# Antibody mutations at a helical site on an IS3 family transposase

A tryptophan on a helix, surrounded by charged and polar side chains, was the most distinctive residue of the site studied here. The target was an IS3 family transposase from Gammaproteobacteria, possibly a single domain of it, and the binder was an antibody Fv. All structures and binding effects described, however plausible, were predictions and not measurements.

Target sequence: HHPDKRCARAQRDDWLKTEIQRVYDENHQVYGVRKVWRQLLREGIRVARCTVARLMAVMGLAGVLRGKKVRTT

Starting design: VH: EVQLVESGGGLVQPGGSLRLSCAASGYTIINYPIHWVRQAPGKGLEWIGGINLKPGVIIFSPKFKGRFTISADTSKNTAYLQMNSLRAEDTAVYYCARDYRRHALDYWGQGTLVTVSS VL: DIQMTQSPSSLSASVGDRVTITCRASSSVSDYYFHWYQQKPGKAPKLLIYSASTLQSGVPSRFSGSRSGTDFTLTISSLQPEDFATYYCQQGYPYSTFGQGTKVEIK

Predicted complex (target, then binder):
């Protein structure tokens, strides 16, 4: 059993949260999962879209669809 | 106008503890992560870890896990490095630095010397 | 864990020389997360180039960065007296890692 593997995955998730938050903030807090994921890919970050979805859900980040207001509660 | 000032360095016995401070001015530490980097005399740069207050995560080099912790006090605009169980090998100048984007460290303090010696 | 290996470890050069420093990553690293620093004795490091090839504000245009595969290169097109320093590469994915440094000395 390798506790270092578990710590590395948890730290990778934490690092991804910092990058997801940055991309979200740099794009006016309106990007959904697909747009955040595509921007991370453009920056050379290999990550599955489902991972970005999971982390954004944990972080409470959601995109804004055209003509829809984001609820902040 | 952005400045980072480290403090709290000094002489400490092996097995001892020390807390370093990184006081930031000219910006708010909530907006940019702070990293700690050290440099042993005559040696290269060694990354310790960083704190990102948005989204509230701390990332460490695996080498320092368990002995060092990083924290921040936003009301004082200050980050901290708590170092425990110090060894002679921890003797170094300790820098804090601002992460502008993607770990690009654009502003550095002048460093504080930590000496671990009997 | 990504290791950054710089070559050479030191070099001697004259004012006006073209200087090239290479940093090899042990695995693929995004350009966006790769940076170069300059450090003079007794001083903190100074960011020179971020995202592999973008000059930091205030850095002279004689400095440039490029990449080929896993090899990143810092070039000083015409060495000046103030460029005698130690240069470090760094990558930030997911742990930040510095190269061991390259000391540029007067010949």
């Amino acid at each position: 059993h390798h506790p270092d593997k578990r710590c590395a995955r948890a730290q990778r998730d934490d690092w991804l949260k910092t990058e997801i938050q940055r991309v979200y903030d740099e794009n006016h807090q309106v990007y959904g999962v697909r747009k955040v994921w595509r921007q991370l890919l453009r920056e050379g970050i290999r990550v599955a879209r489902c991972t970005v979805a999971r982390l954004m859900a944990v972080m409470g980040l959601a995109g804004v669809l055209r003509g829809k207001k984001v609820r902040t509660t | 106008e952005v400045q980072l000032v480290e403090s709290g360095g000094g002489l400490v016995q092996p097995g001892g503890s020390l807390r370093l401070s990184c006081a930031a001015s000219g910006y708010t530490i909530i907006n940019y992560p702070i990293h700690w980097v050290r440099q042993a005399p005559g040696k290269g740069l060694e990354w310790i870890g960083g704190i990102n207050l948005k989204p509230g995560v701390i990332i460490f080099s695996p080498k320092f896990k368990g002995r060092f912790t990083i924290s921040a006090d936003t009301s004082k605009n200050t980050a901290y490095l708590q170092m425990n169980s110090l060894r002679a090998e921890d003797t170094a100048v300790y820098y804090c630095a601002r992460d502008y984007r993607r770990h690009a460290l654009d502003y550095w303090g002048q460093g504080t010397l930590v000496t671990v010696s009997s | 864990d990504i290791q950054m290996t710089q070559s050479p470890s030191s070099l001697s050069a004259s004012v006006g020389d073209r200087v090239t420093i290479t940093c090899r990553a042990s695995s693929s690293v995004s350009d966006y997360y790769f940076h170069w620093y300059q450090q003079k004795p007794g001083k903190a490091p100074k960011l020179l180039i971020y995202s592999a090839s973008t000059l930091q504000s205030g850095v002279p245009s004689r400095f440039s960065g490029s990449r080929s595969g896993t090899d990143f290169t810092l070039t000083i097109s015409s060495l000046q007296p103030e460029d005698f320093a130690t240069y470090y590469c760094q990558q930030g994915y997911p742990y930040s890692t510095f190269g061991q440094g390259t000391k540029v000395e007067i010949k």

Binder residues carry the prefix H: (heavy chain) or L: (light chain), and target residues carry none. Numbering is sequential along each chain and follows no antibody scheme. Each variant was made from, and compared with, the baseline, meaning the best design up to that point.

## L:Y32G

L:Y32, in CDR-L1, lay against E43. The computed result of changing it to glycine was much weaker binding.

Glycine kept no steady target contact. L:S30 also lost its packing on G44 and L:Y33 its hydrogen bond to R22, although H:R101 gained contact with R22. Removing the ring probably both uncovered E43 and loosened the loop. The baseline was unchanged.

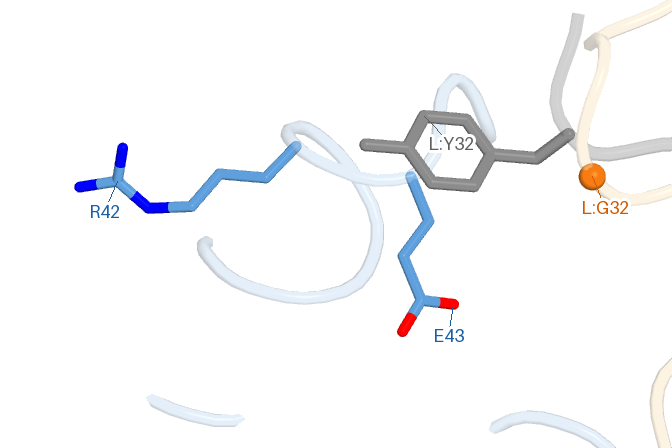
L:Y32G near R42 and E43, with the old side chain in gray, the new residue in orange and target residues in blue. Only one of the repeated predictions is pictured each time, with dashes for its possible hydrogen bonds; some don't hold up in repeat predictions, and the text doesn't count them.

## H:I58V and L:Y95I

H:I58, in CDR-H2, only grazed Q11 and D14, while L:Y95, in CDR-L3, rested on Q11. Bearing both mutations, the binder was predicted to bind with about the same strength.

Valine remained marginal to the interface, and isoleucine made no lasting contact. Unless the effects cancelled, neither original side chain contributed much. The pair was not kept.

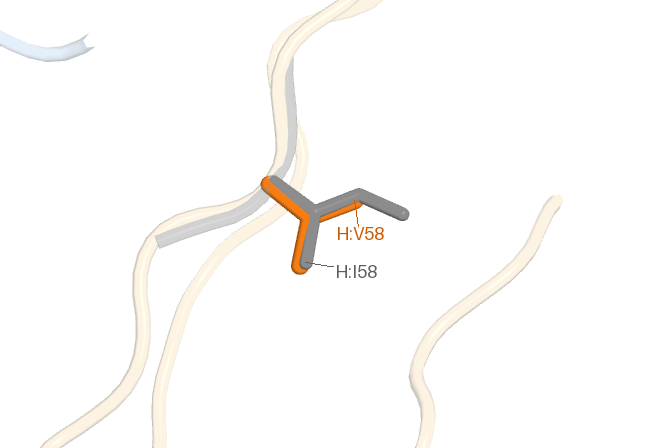
H:I58V, with no target residue close enough to be drawn.

## L:S30Y, L:Y32R and L:Y95H

L:S30 hydrogen-bonded to the E43 backbone and lay against G44, L:Y32 covered E43, and L:Y95 touched Q11. Under these three mutations, predicted affinity fell sharply.

The variant could not be placed reliably on the target, so its contacts were unknown. Tyrosine may have been too bulky for the serine's place, and the L:Y32 ring was again missing, but the causes could not be separated. The baseline stood.

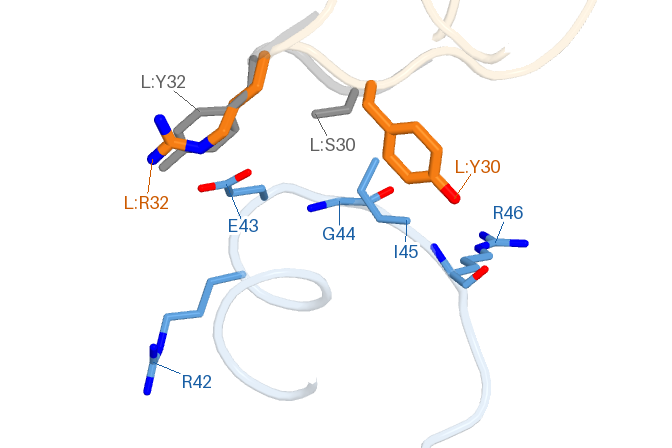
L:S30Y and L:Y32R, laid onto the earlier design's pose, near R42, E43, G44, I45 and R46.

## H:P55I

H:P55, in CDR-H2, nestled among K17, T18, Q21 and M59. The main finding for isoleucine here was a greatly weakened predicted interaction.

No dependable binding geometry emerged. Proline is compact and restricts the backbone, so a branched replacement may have crowded the helix or reshaped the loop. Proline was retained.

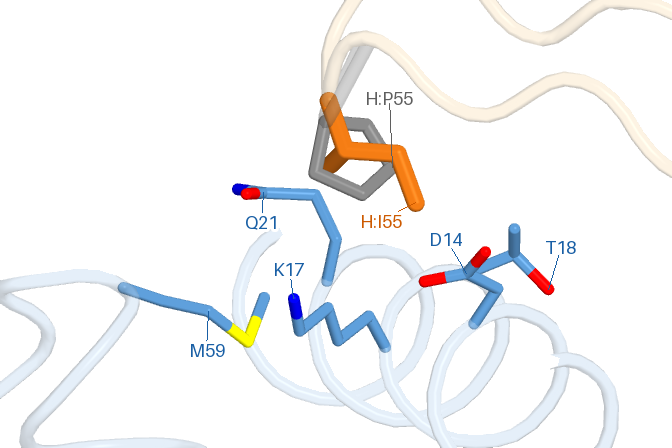
H:P55I, laid onto the earlier design's pose, near D14, K17, T18, Q21 and M59.

## L:Y33Q

L:Y33, in CDR-L1, packed against W15, E19 and I45 and hydrogen-bonded to E19 and R22. Glutamine likely made the Fv a far looser binder than the baseline.

Only the W15 contact survived at this position, and L:Y93 came away from I45 and L:P94 from W15. A new H:N52 hydrogen bond to T18 and H:R101 packing on R22 did not compensate. Glutamine apparently could not match tyrosine's combination of a broad ring and a polar tip, and it was discarded.

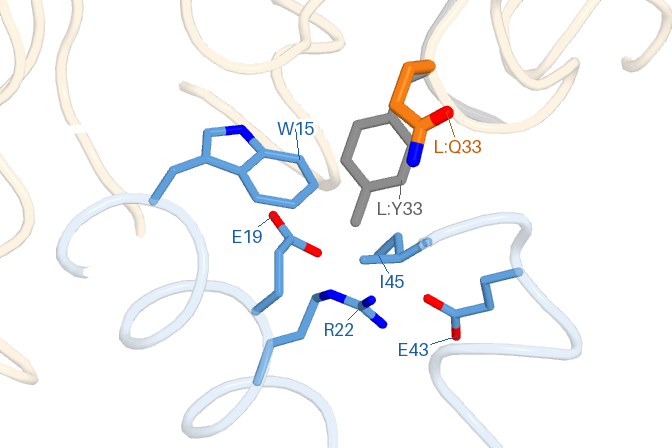
L:Y33Q near W15, E19, R22, E43 and I45.

## H:P55I and L:Y33F

This variant replaced the proline beside K17, T18, Q21 and M59, and removed the L:Y33 hydroxyl that bonded to E19 and R22. Much weaker binding was computed for the pair.

The complex had no trustworthy arrangement. Because H:P55I alone had done the same, the result said little about the hydroxyl. Neither mutation was kept.

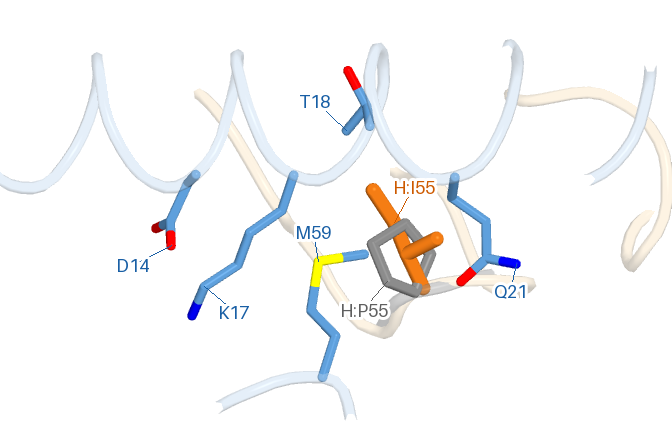
H:P55I from the double variant, laid onto the earlier design's pose, near D14, K17, T18, Q21 and M59.

## H:K54E, L:Y33L and L:P94A

H:K54, in CDR-H2, touched Q21 and formed a salt bridge with D25. L:Y33 and L:P94, the latter in CDR-L3, both lay against W15. With all three replaced, the binder was predicted to bind far less strongly.

Its position on the target was uncertain. Glutamate could have repelled D25, and the smaller light-chain residues could have left W15 poorly covered. The baseline was retained.

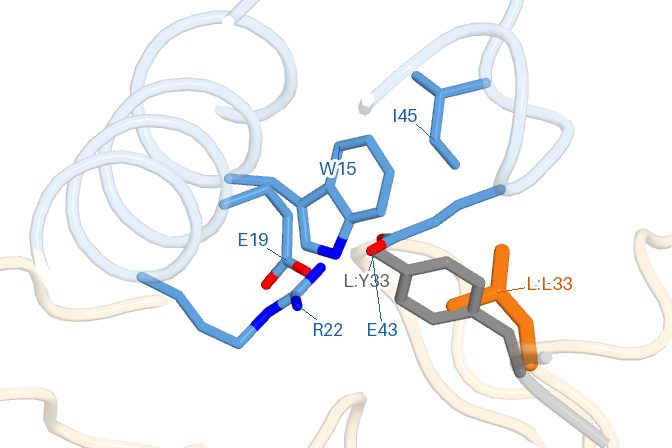
L:Y33L, laid onto the earlier design's pose, near W15, E19, R22, E43 and I45.

## H:K54R, H:R102H and L:Y93G

H:K54 paired with D25. H:R102, in CDR-H3, formed a salt bridge with E43 but pressed against the similarly charged R22. L:Y93, in CDR-L3, hydrogen-bonded to R12 and touched W15 and I45. Under these mutations, modelled affinity moved upward.

H:R54 preserved the Q21 contact and D25 salt bridge. H:H102 packed on R22 and hydrogen-bonded to both R22 and E43, while L:G93 only brushed W15. H:R101 gained contact with R22, and L:Y33 lost its hydrogen bond to it. A largely neutral histidine plausibly relieved repulsion from R22, though no mutation was tested alone. All three entered the baseline.

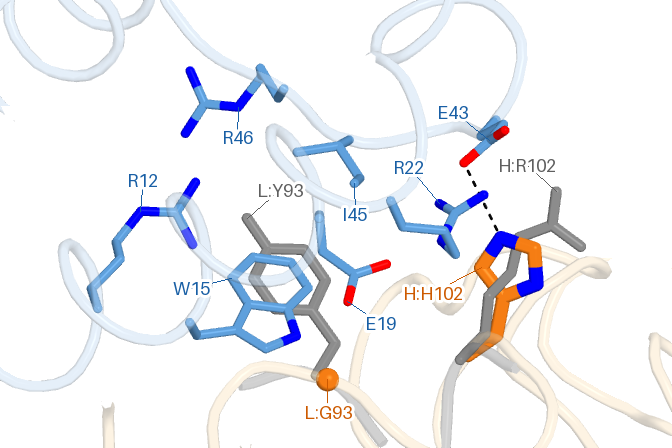
H:R102H and L:Y93G near R12, W15, E19, R22, E43, I45 and R46.

## L:Y32E

The tyrosine resting on E43 was changed to glutamate. The key result was a severe weakening of the predicted interaction.

Glutamate still touched E43, bringing like charges together. H:R101 gained a salt bridge with E43 and packing on E26, while H:I59 lost contact with D14. Repulsion probably added to the cost of losing the ring, and tyrosine stayed.

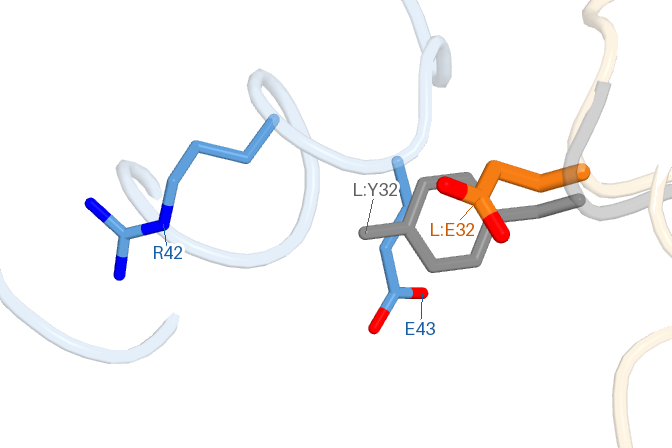
L:Y32E near R42 and E43.

## H:V57H and L:P94M

H:V57, in CDR-H2, lay against D14, and L:P94 against W15. Together, these mutations likely made the Fv a looser binder than the baseline.

Histidine packed on D14 and T18 and hydrogen-bonded to the D14 backbone and T18, while methionine reached R12 as well as W15. H:N52 gained a hydrogen bond to T18, but H:P55 lost contact with T18 and H:R101 with R22. These mostly richer contacts did not explain the decline, and the pair was dropped.

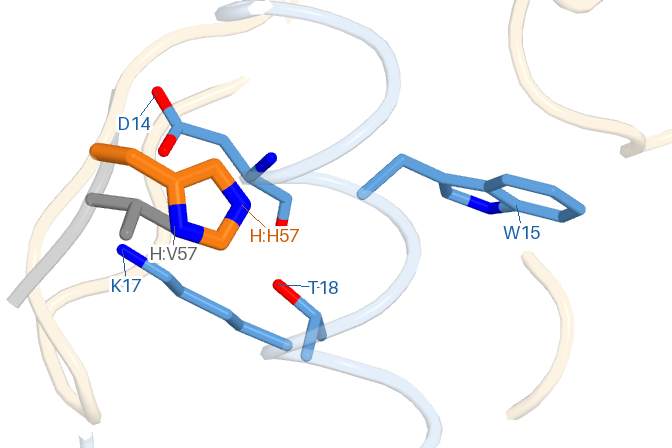
H:V57H near D14, W15, K17 and T18.

## H:R54E and H:P55F

H:R54 touched Q21 and paired with D25, next to the proline seated against the same helix. Computed binding for the double variant was much weaker.

No reliable complex was obtained. An acid facing D25 and a large ring in place of proline were both plausible causes. The baseline did not change.

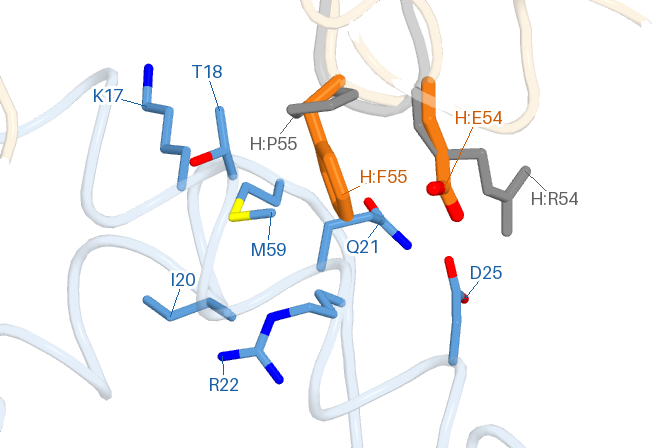
H:P55F and H:R54E, laid onto the earlier design's pose, near K17, T18, I20, Q21, R22, D25 and M59.

## L:Y32N

The tyrosine covering E43 was replaced by a small, neutral amide. Bearing asparagine, the binder was predicted to bind less strongly.

Asparagine hydrogen-bonded to the E43 backbone but no longer packed against that residue. With the glycine and glutamate results, this suggested that the aromatic surface mattered and that a hydrogen bond could not fully replace it. Tyrosine was kept.

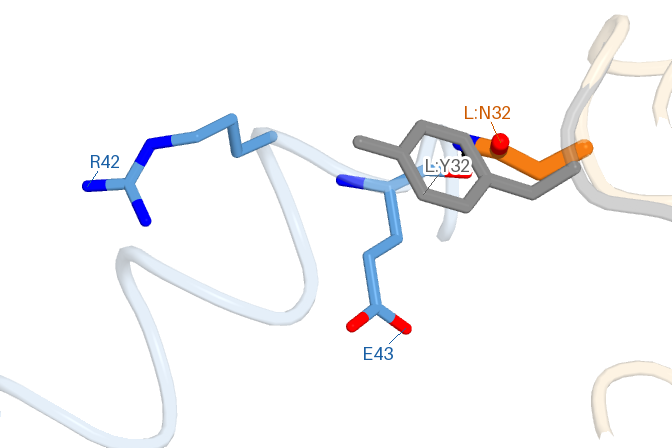
L:Y32N near R42 and E43.

## H:I59F

In the baseline, H:I59 of CDR-H2 contacted Q11, D14 and W15. Under mutation to phenylalanine, predicted affinity hardly moved.

The ring touched only Q11. Elsewhere, H:N52 traded packing on T18 for a hydrogen bond, and backbone hydrogen bonds formed from L:G92 to W15 and from L:P94 to Q11. Gains and losses may have balanced, and the mutation was not adopted.

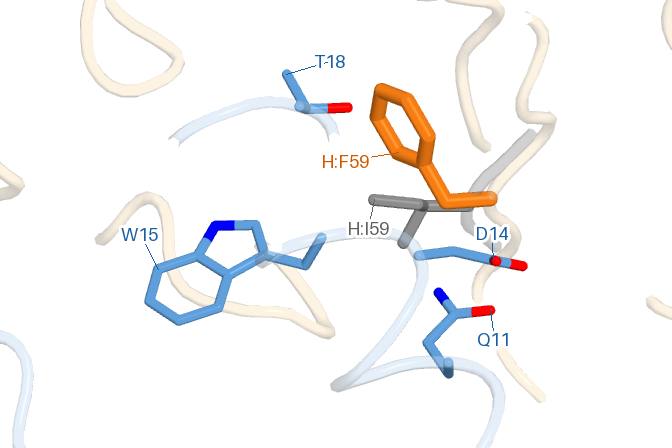
H:I59F near Q11, D14, W15 and T18.

## H:N52D

H:N52, in CDR-H2, rested on T18. The notable effect of aspartate was a stronger predicted interaction.

Aspartate kept that contact, while H:V57 gained packing on K17, and L:P94 gained packing on R12 and a backbone hydrogen bond to Q11. The negative charge may have suited a helix bearing K17 and R22, but no salt bridge appeared, so the reason remained uncertain. This variant became the baseline.

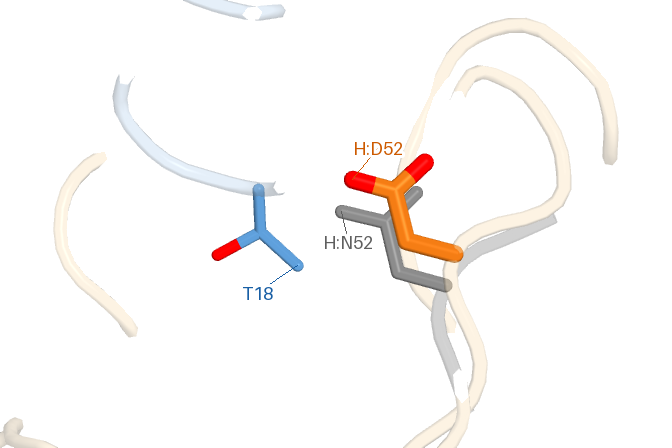
H:N52D beside T18.

## H:V57S and H:I59L

H:V57 now touched D14 and K17, and H:I59 touched Q11, D14 and W15. These mutations likely made the Fv a tighter binder than the baseline.

Serine gave up K17 but packed on D14 and hydrogen-bonded to its backbone, and leucine kept isoleucine's partners. Hydrogen bonds formed from H:D52 to T18 and from the L:G92 backbone to W15, while H:P55 lost contact with T18 and H:R101 with R22. The loop may have settled better against the helix, although neither mutation could be credited alone. Both were adopted.

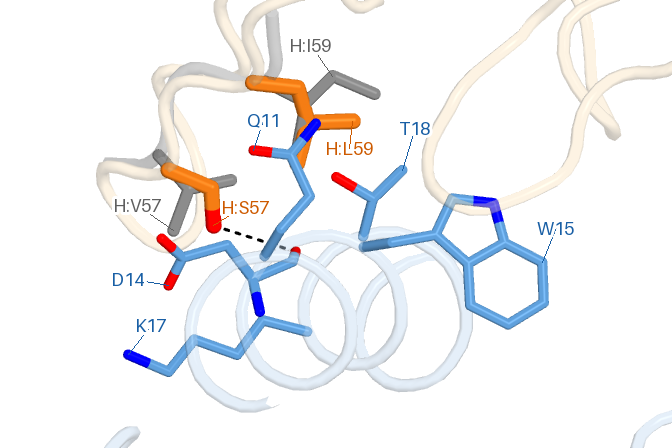
H:I59L and H:V57S near Q11, D14, W15, K17 and T18.

## The resulting design

The best design overall carried H:N52D, H:K54R, H:V57S, H:I59L, H:R102H and L:Y93G. Its interface was modelled with confidence, and it was predicted to bind far better than the starting design.

Final design: VH: EVQLVESGGGLVQPGGSLRLSCAASGYTIINYPIHWVRQAPGKGLEWIGGIDLRPGSILFSPKFKGRFTISADTSKNTAYLQMNSLRAEDTAVYYCARDYRHHALDYWGQGTLVTVSS VL: DIQMTQSPSSLSASVGDRVTITCRASSSVSDYYFHWYQQKPGKAPKLLIYSASTLQSGVPSRFSGSRSGTDFTLTISSLQPEDFATYYCQQGGPYSTFGQGTKVEIK

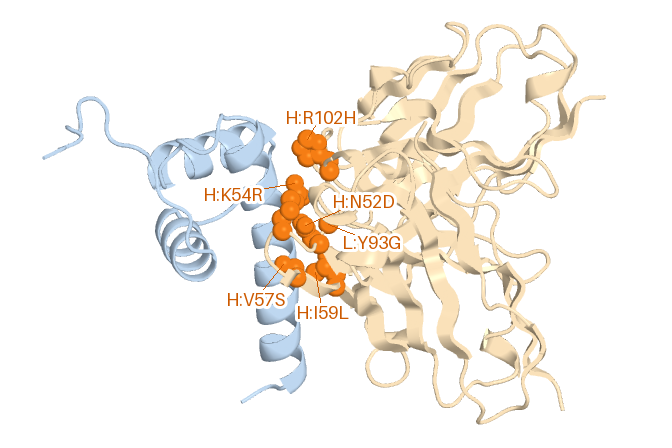
The whole final complex, with the target in pale blue, the binder in pale orange and side chains that differ from the start as orange spheres.

## What the predictions favored

The clearest preferences were for tyrosine at L:33, spanning W15, E19 and I45, tyrosine at L:32 over E43, and proline at H:55 against K17 and Q21. Every variant replacing one of these was predicted to bind more weakly.

Along the helix, the predictions favored aspartate at H:52 beside T18. The best design also had a positive residue at H:54 facing D25, a small polar residue at H:57 by D14, an aliphatic residue at H:59 against W15, and histidine at H:102 between R22 and E43, although these choices were made only in combination. CDR-L3 met W15 and Q11 partly through its backbone, and the rings at L:93 and L:95 appeared dispensable.

The predictions argued against bulk at H:55, loss of the CDR-L1 rings, and an acidic side chain facing E43 or, less certainly, D25. Additional contacts did not by themselves mean tighter predicted binding.